This target presents a mixed surface. Much of it is nonpolar, built from leucine, isoleucine, methionine, alanine and proline, and this part rewards side chains that bury well. Set into it are charged residues of both signs, a histidine, and stretches of backbone that can still form hydrogen bonds. A binder has to cover the greasy part without leaving the polar part unanswered.

The target is a late competence development ComFB family protein from Eubacteriales. Every structure and every outcome here is computed, and no experiment stands behind any of them.

Target sequence: MNGEDANSYVIKNVVEELVAFHLDDCIAAAGTCGCPRCRADITAYTLNHFPPRYVVTEMGDILVRANMMTPQSGADIIAEVMQAIKVVSQSPHHKSESPVG

Starting binder, a 65-residue minibinder: SEELKKKIREKLESRMNASKPFFAALLDAIRKNPKGKKKDEEFVNHLKKKYFEMFRELIEKLDKQ

Folding the sequences together gives this model.
């Protein structure tokens, strides 16, 4: 198939990167569980509230990030991550009987 | 293209410059609030640092295109 270079083209969602950019800071600020399952649940909840922004090239990545690197966009992502933390912590899936939620 | 690179660079610099007064105003509001928390100020300062590091990285990547 296309074998030019295994690393020539990678499709990525810039929104996933921006959520990851804020995730640890938000978890620390909320003082909530940061285990891999909780992180995944928080991330999934957050991503379902934003349209994806797929890019293929470095120029595309830079352009989309330039469009999204505003204080308002950052605040929107943080607010949604904090809402996701609230939802996940109420019914965490890391243990069936965890009282953290 | 050089024309596209120039436009993207101008956008990045404009957003970086607009972010400075935004973070300054947010920090000022936290400091003037009698109930302002030190951890809120630390969070905002940390976020500011991360944003400007990201802007720098994007400009460096753009210059290599």
């Amino acid at each position: 198939m296309n074998g030019e270079d295994a690393n020539s083209y990678v499709i990525k969602n810039v929104v996933e990167e921006l959520v990851a950019f804020h995730l640890d800071d938000c978890i620390a600020a909320a003082g909530t569980c940061g285990c891999p399952r909780c992180r995944a649940d928080i991330t999934a909840y957050t991503l379902n509230h934003f349209p994806p922004r797929y890019v293929v090239t470095e120029m595309g990545d830079i352009l989309v990030r330039a469009n999204m690197m505003t204080p308002q966009s950052g605040a929107d992502i943080i607010a949604e991550v904090m809402q996701a933390i609230k939802v996940v912590s109420q019914s965490p899936h890391h243990k069936s009987e965890s009282p953290v939620g | 293209s050089e024309e596209l690179k120039k436009k993207i660079r101008e956008k990045l610099e404009s957003r970086m410059n607009a972010s400075k007064p935004f973070f300054a105003a947010l920090l000022d509001a936290i400091r003037k609030n009698p109930k302002g928390k030190k951890k809120d100020e630390e969070f905002v300062n940390h976020l500011k640092k991360k944003y400007f590091e990201m802007f720098r990285e994007l400009i460096e990547k753009l210059d290599k295109q």

The starting binder lays two helices on the target. On helix 1, L4, I8, K11, L12, R15 and F22 follow one another along the face turned to target residues M59, L63, A66, T70 and P71. On helix 2, F43, H46, L47, K50, Y51, M54, F55, L58, K61 and L62 run from target D25 and A29 past F21 and M69 to I62. Q65 closes the chain beside target E58 and M59. This binder is the first reference, and each variant is compared with the best design so far.

## Variant 1: K5R, K50L, L62V

Should K5R, K50L and L62V be made together, recognition of the target will, by prediction, deteriorate badly. In the reference, K50 on helix 2 packs on target F21, hydrogen-bonds to its backbone and forms a salt bridge with D25. L62 packs on M59 and I62, while K5 makes only slight contact with M59. The variant has no reliable modelled placement, so its new contacts cannot be read. A likely contributor is K50L, since leucine cannot pair with the charge of D25. The reference stays.

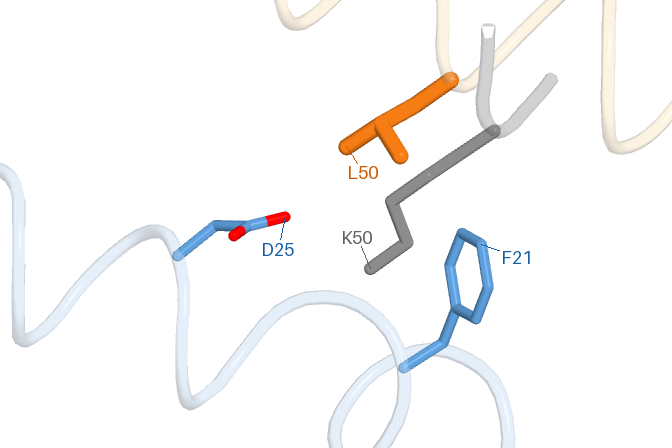
Close-up of K50L with target residues F21 and D25; the old side chain is gray, the new one orange and the target blue. Here and below, any dashes link polar atoms that lie close in one sampled model; the text goes by what most predictions agree on, which may be fewer bonds.

## Variant 2: K11V

K11V: binding is predicted to hold steady versus the reference. K11, on helix 1, packs on target A66 and hydrogen-bonds to N67. V11 is shorter and uncharged, and keeps only light contact with both. Nearby, the binder's R15 picks up a hydrogen bond to N67, which may offset the loss. The swap is not carried forward.

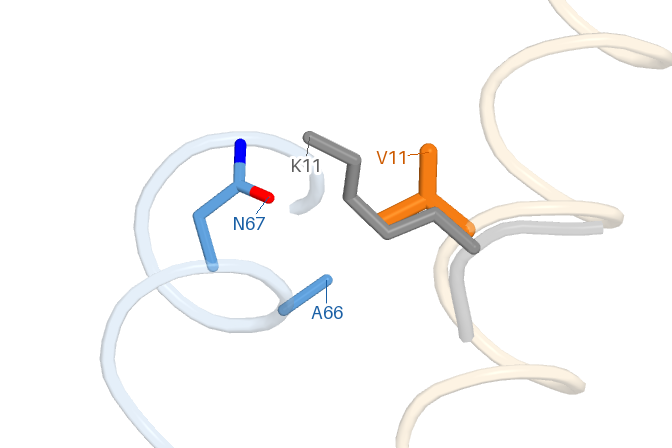
Close-up of K11V with target residues A66 and N67.

## Variant 3: A18E

On this prediction, A18E would make binding stronger. Position 18 is on helix 1, and neither A18 nor E18 has a steady contact with the target. The contacts therefore don't explain the gain. A18E is kept, and the binder carrying it becomes the reference.

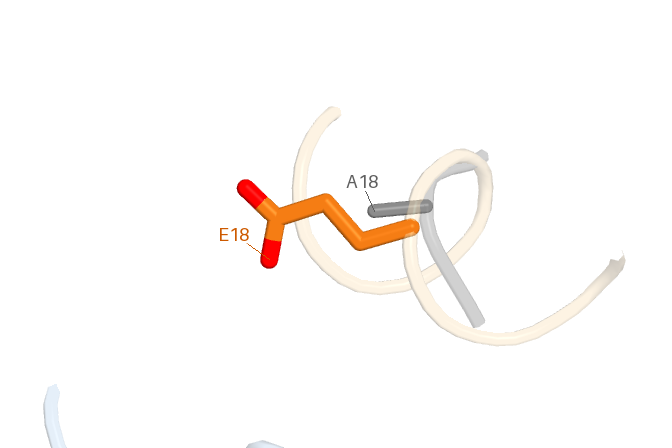
Close-up of A18E, with no target residue close enough to be drawn.

## Variant 4: R15N

Here R15N is examined. Binding to the target is predicted to be unaffected by it. In the reference, the R15 side chain hydrogen-bonds to the backbone of target A66 and N67 and packs on T70. N15 is shorter and neutral, yet it bonds to the backbone of A66 and M69 and still packs on T70. Asparagine's polar side chain probably suffices for this job, with no need of a full charge. The reference stays as it was, with R15.

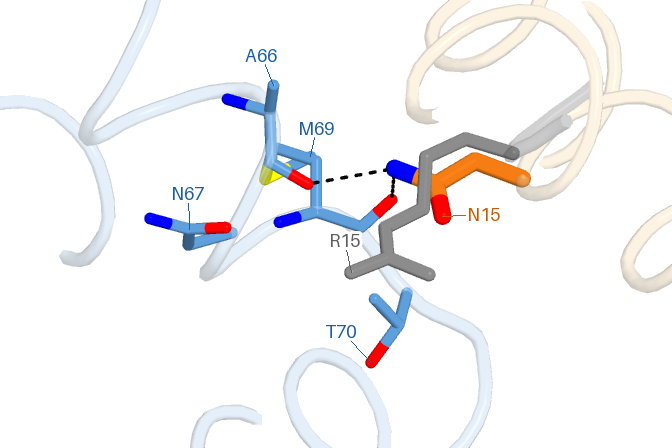
Close-up of R15N with target residues A66, N67, M69 and T70.

## Variant 5: R15I, S19G, F22L

Should R15I, S19G and F22L be made together, recognition of the target is expected to deteriorate greatly. All three sit on helix 1. I15 packs on target M69 but loses the hydrogen bonds to the backbone of A66 and N67, which an isoleucine side chain cannot make. G19 gives up the packing of S19 on P71, while L22 still reaches P71 as F22 did. The swaps came together, so the blame cannot be divided. None is kept.

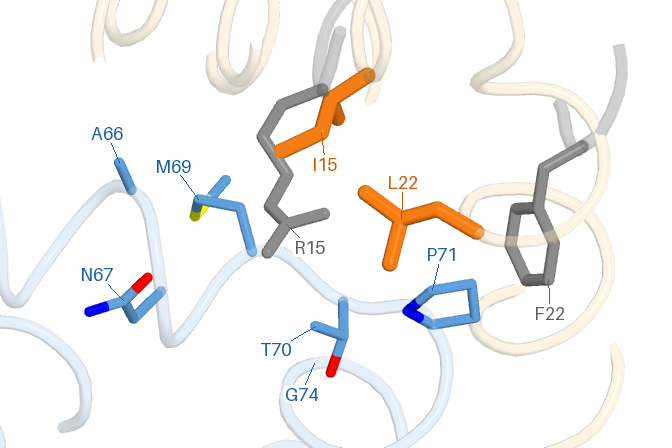
Close-up of R15I and F22L with target residues A66, N67, M69, T70, P71 and G74.

## Variant 6: F22W, M54R, L58Y

F22W, M54R and L58Y together: binding is predicted to deteriorate sharply versus the reference. W22 holds on to target P71 and adds A75. R54 touches F21 and M69, as M54 did, but now sets a charge against two nonpolar residues, a plausible cost. Y58 keeps R65 and loses I62. Elsewhere Y51 gains contacts with T70 and K61 a salt bridge with E58, while K11 loses A66 and L62 loses I62. New contacts, then, do not guarantee a better prediction. The reference is unchanged.

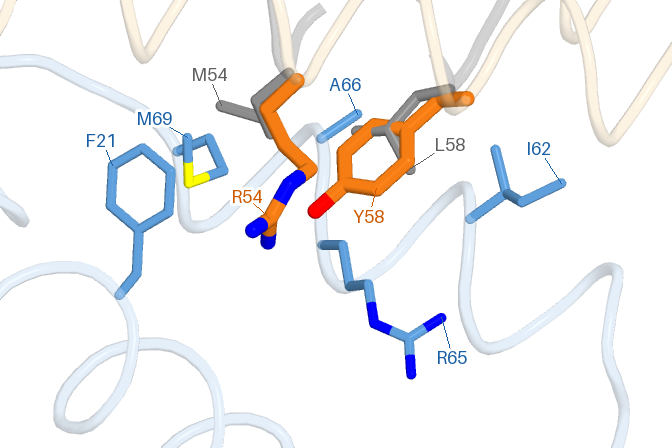
Close-up of M54R and L58Y with target residues F21, I62, R65, A66 and M69.

## Variant 7: F55L, L58A, Q65Y

On this prediction, F55L, L58A and Q65Y would together make binding much weaker. In the reference, F55 packs on target M69, L58 on I62 and R65, and Q65, in the closing loop, packs on E58 and M59 and hydrogen-bonds to E58. The variant's placement is too uncertain to show what replaces these contacts. Two of the swaps trim nonpolar side chains, which may cost buried surface, but nothing here separates the three. The reference stands.

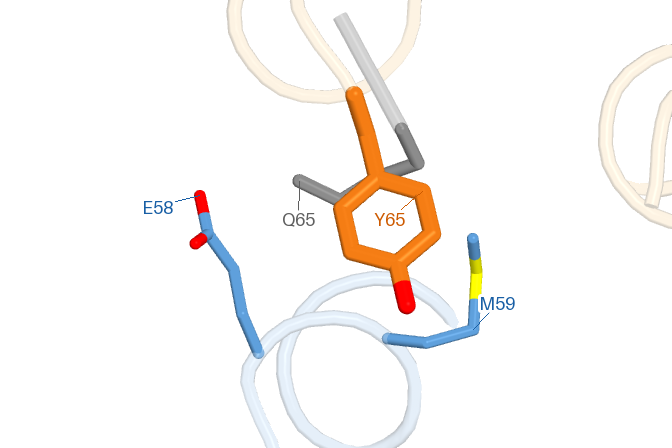
Close-up of Q65Y with target residues E58 and M59.

## Variant 8: K5R, F43L, L58M

Here K5R, F43L and L58M are examined together. Binding to the target is predicted to be diminished by them. F43, at the start of helix 2, packs on target D25, A29 and I78, and L43 has no steady contact with any of them. M58 keeps I62 and R65 and adds A66. R5 has only a light touch on M59, where K5 packed. The smaller side chain at 43 may simply fall short, though whether that drives the result is open. The swaps are dropped.

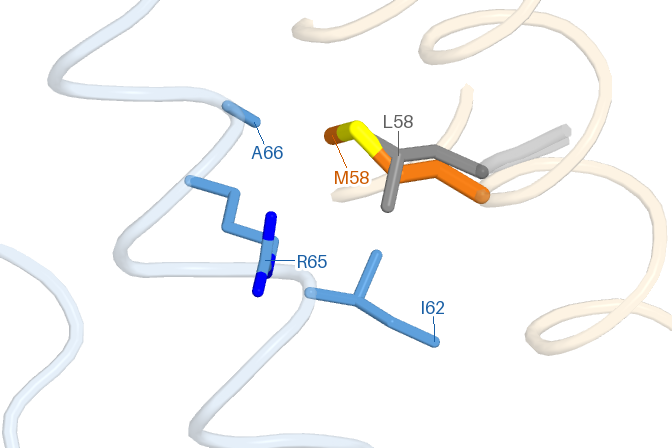
Close-up of L58M with target residues I62, R65 and A66.

## Variant 9: R15N, F55S, Q65L

Should R15N, F55S and Q65L be made together, recognition of the target will, by prediction, deteriorate. N15 still hydrogen-bonds to the backbone of target A66, and R15N was neutral alone, so suspicion moves to the other two. S55 is small and polar and has little contact left with M69. L65 packs on E58 and M59 but loses the hydrogen bond to E58. The neighboring Y51 also loses its packing on F21 and its hydrogen bond to H22. The reference holds.

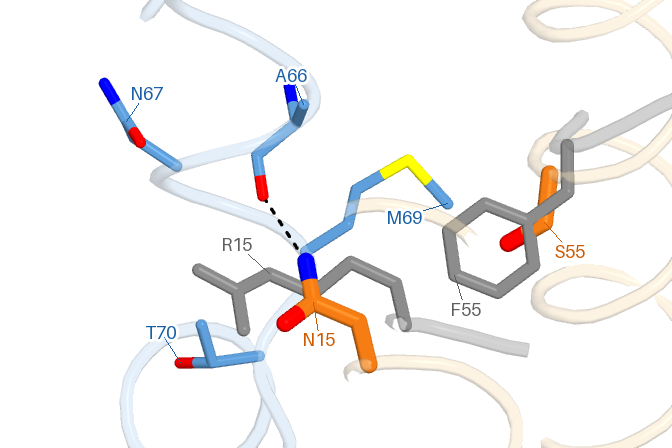
Close-up of R15N and F55S with target residues A66, N67, M69 and T70.

## Variant 10: K11I, R15N, M54V

K11I, R15N and M54V together: binding is predicted to improve over the reference. I11 packs on target A66, as K11 did. The N15 side chain keeps its hydrogen bond to the backbone of A66 but loses N67 and T70. V54 packs on F21 and M69, just as M54 did. One possible reading is that nonpolar side chains at 11 and 54 suit these nonpolar neighbors, but the gain belongs to the set. All three are carried forward in the new reference.

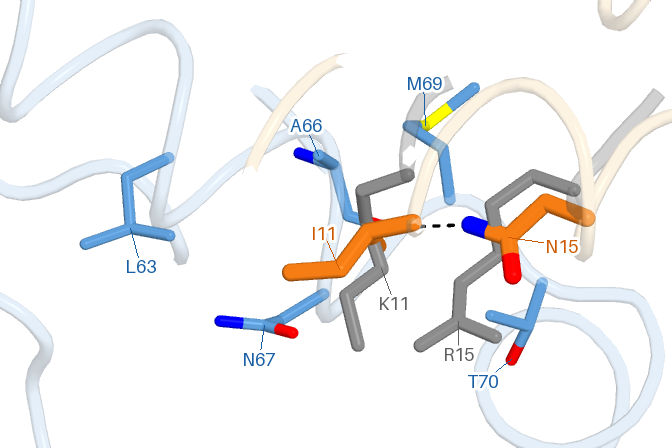
Close-up of R15N and K11I with target residues L63, A66, N67, M69 and T70.

## Variant 11: S19D, V54I, K61L

On this prediction, S19D, V54I and K61L would together make binding weaker. D19 loses the packing of S19 on target P71. I54 keeps F21 and M69. L61 only grazes E58 and I62, where K61 packed on I62. N15 also loses its hydrogen bond to the backbone of A66, while F22, A25 and L26 gain contacts on helix 1. Leucine at 61 brings no charge to the acidic E58 nearby, which may matter, but the three are not separated. The reference remains.

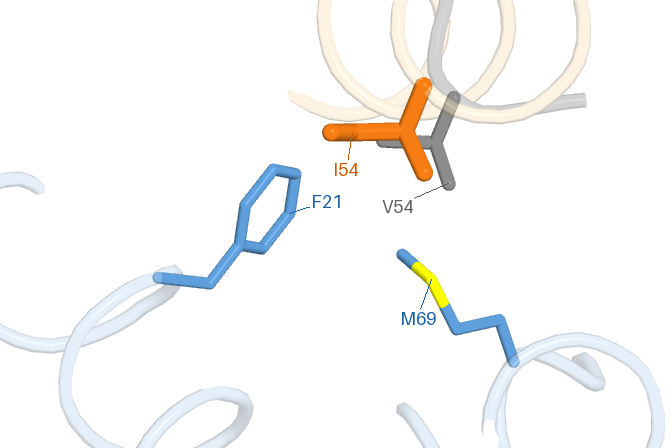
Close-up of V54I with target residues F21 and M69.

## Variant 12: K20E, K50R, K61R

Here K20E, K50R and K61R are examined together. Binding to the target is predicted to be enhanced by them. R50 repeats everything K50 did: packing on target F21, a hydrogen bond to its backbone and a salt bridge with D25. R61 still packs on I62 and adds salt bridges with E58 and D61, although it lies close to the like charge of R65. E20, like K20, has no steady contact. The new salt bridges are a reasonable explanation, but no variant isolates K61R. All three swaps enter the reference.

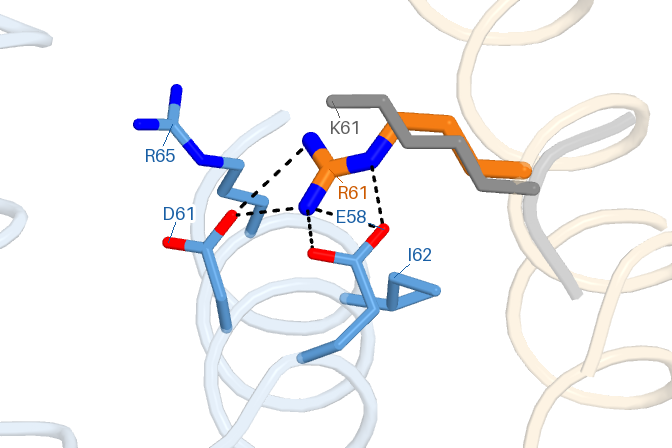
Close-up of K61R with target residues E58, D61, I62 and R65.

## Variant 13: H46F

Should H46F be made, recognition of the target is expected to deteriorate greatly. On helix 2, H46 hydrogen-bonds to target D25. F46 packs against D25 instead, and its side chain cannot hydrogen-bond. That loss of polarity beside an acidic residue is the likely cause, and here no other swap shares the blame. The reference keeps H46.

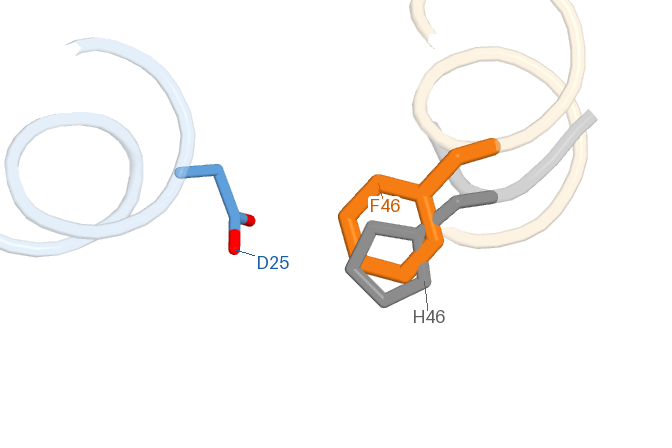
Close-up of H46F with target residue D25.

## Variant 14: F23M, F43N, L58Q

F23M, F43N and L58Q together: binding is predicted to deteriorate sharply versus the reference. N43 loses contact with target D25, A29 and I78. Q58 has only a weak hold on I62 and R65, where L58 packed. M23 loses the slight contact F23 had with P71. L47 and F55 also let go of I78 and M69. Two polar side chains in place of nonpolar ones probably cost burial, though which swap matters most is unknown. None is adopted.

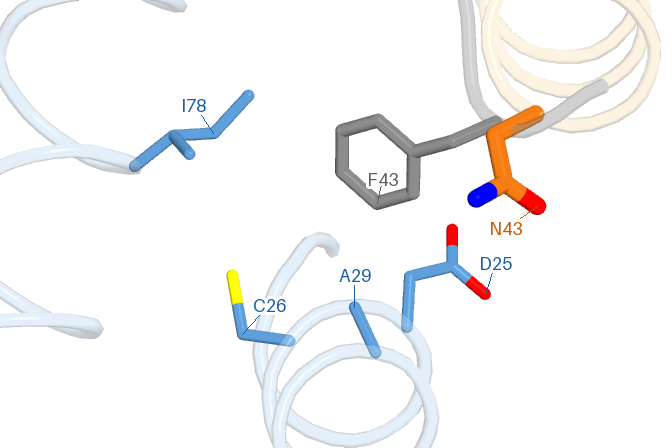
Close-up of F43N with target residues D25, C26, A29 and I78.

## Variant 15: I11T, R50Y, F55Q

On this prediction, I11T, R50Y and F55Q would together make binding much weaker. Y50 packs on target F21, H22 and M69, but the salt bridge with D25 and the hydrogen bond to the F21 backbone are gone. The Q55 side chain exchanges packing on M69 for a hydrogen bond to its backbone. T11 still packs on A66. Tyrosine carries no positive charge to offer D25, a likely part of the loss. The reference stays.

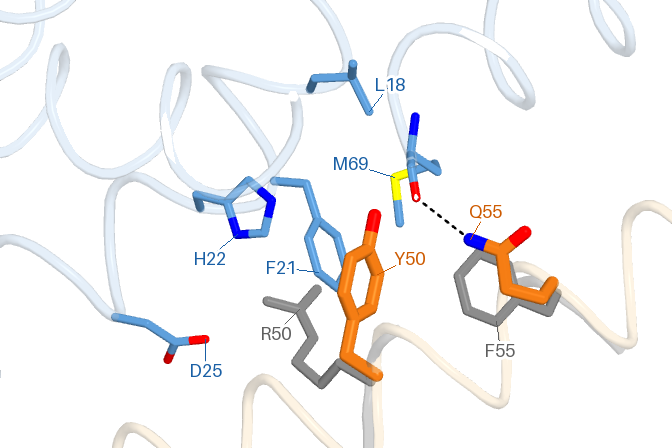
Close-up of R50Y and F55Q with target residues L18, F21, H22, D25 and M69.

## Variant 16: L47I, L58F, L62F

Here L47I, L58F and L62F are examined together. Binding to the target is predicted to be greatly diminished by them. I47 keeps target I78 and adds D25. F58 keeps R65 but loses I62, and F62 keeps M59 but also loses I62. K5 loses M59 as well. The larger rings may not fit where leucines sat, so more nonpolar bulk is not automatically better. The three remain unseparated, and the reference is untouched.

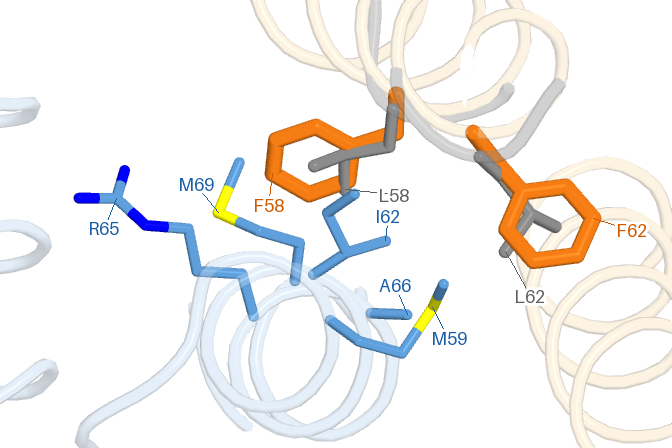
Close-up of L58F and L62F with target residues M59, I62, R65, A66 and M69.

## Variant 17: F43R

Should F43R be made, recognition of the target will, by prediction, continue unaltered. R43 keeps target A29 but loses D25 and I78, and L47 loses I78 too. The contacts alone would suggest a cost, and they don't explain why none appears. The result also warns against blaming position 43 for the earlier losses with F43L and F43N. The reference keeps F43.

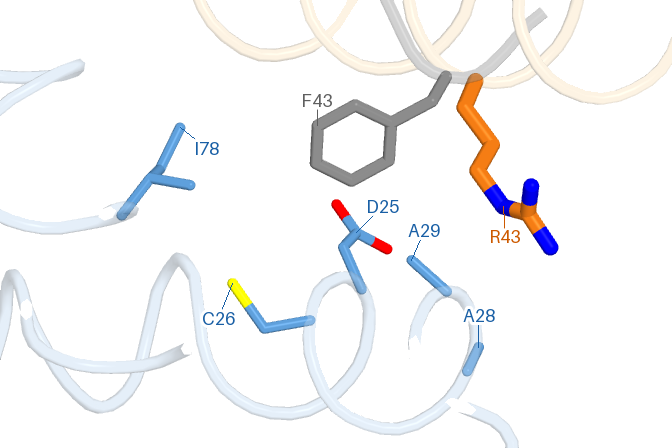
Close-up of F43R with target residues D25, C26, A28, A29 and I78.

## Variant 18: E57D

E57D: binding is predicted to hold steady versus the reference. Neither E57 nor D57, on helix 2, has a steady contact with the target. The swap also preserves the negative charge, so a neutral result is unsurprising. The reference is not changed.

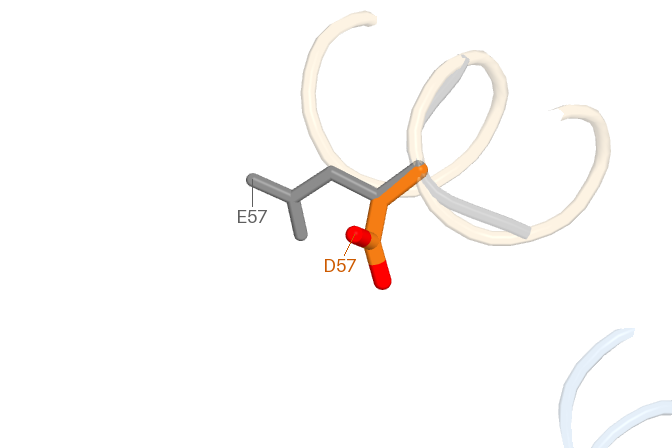
Close-up of E57D, with no target residue close enough to be drawn.

## The final design

The best design overall is the reference set by variant 12. It carries K11I, R15N, A18E, K20E, K50R, M54V and K61R, and is predicted to bind far better than the starting binder.

Final sequence: SEELKKKIREILESNMNESEPFFAALLDAIRKNPKGKKKDEEFVNHLKKRYFEVFRELIERLDKQ

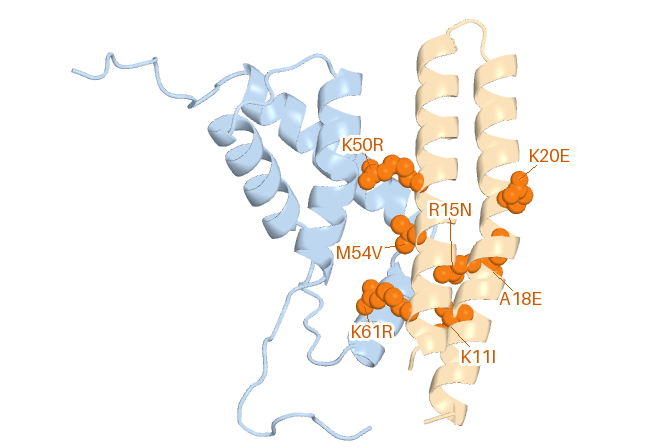
The whole final complex, with the target pale blue, the binder pale orange and the side chains that differ from the start shown as orange spheres.

## What this target wants from a binder

The predictions favor a nonpolar stripe with polar groups at a few fixed points. On helix 1, L4, I8 and L12 cover target M59, L63 and A66, though none of them was varied. Position 11 accepts lysine or valine at no clear cost, and isoleucine sits in the best design. Position 15 seems to want a side chain that hydrogen-bonds to the backbone of A66. Arginine and asparagine both serve, while isoleucine appears only in a losing set.

On helix 2, the clearest single lesson is H46: keep a hydrogen-bonding side chain facing D25, and avoid phenylalanine there. Position 50 favors lysine or arginine, for D25 and the F21 backbone, and both uncharged replacements fall in sharply losing sets. At 61, arginine can answer E58 and D61. At 54, methionine and valine suit F21 and M69, while arginine is a doubtful choice.

F55, L58 and L62 are best left alone, since every set that changes one of them is predicted to do worse, though none was tested singly. The same caution covers S19, F22 and Q65. Position 43 is more forgiving than its contacts suggest. Finally, A18E helps without touching the target, a reminder that a contact list does not capture everything the prediction responds to.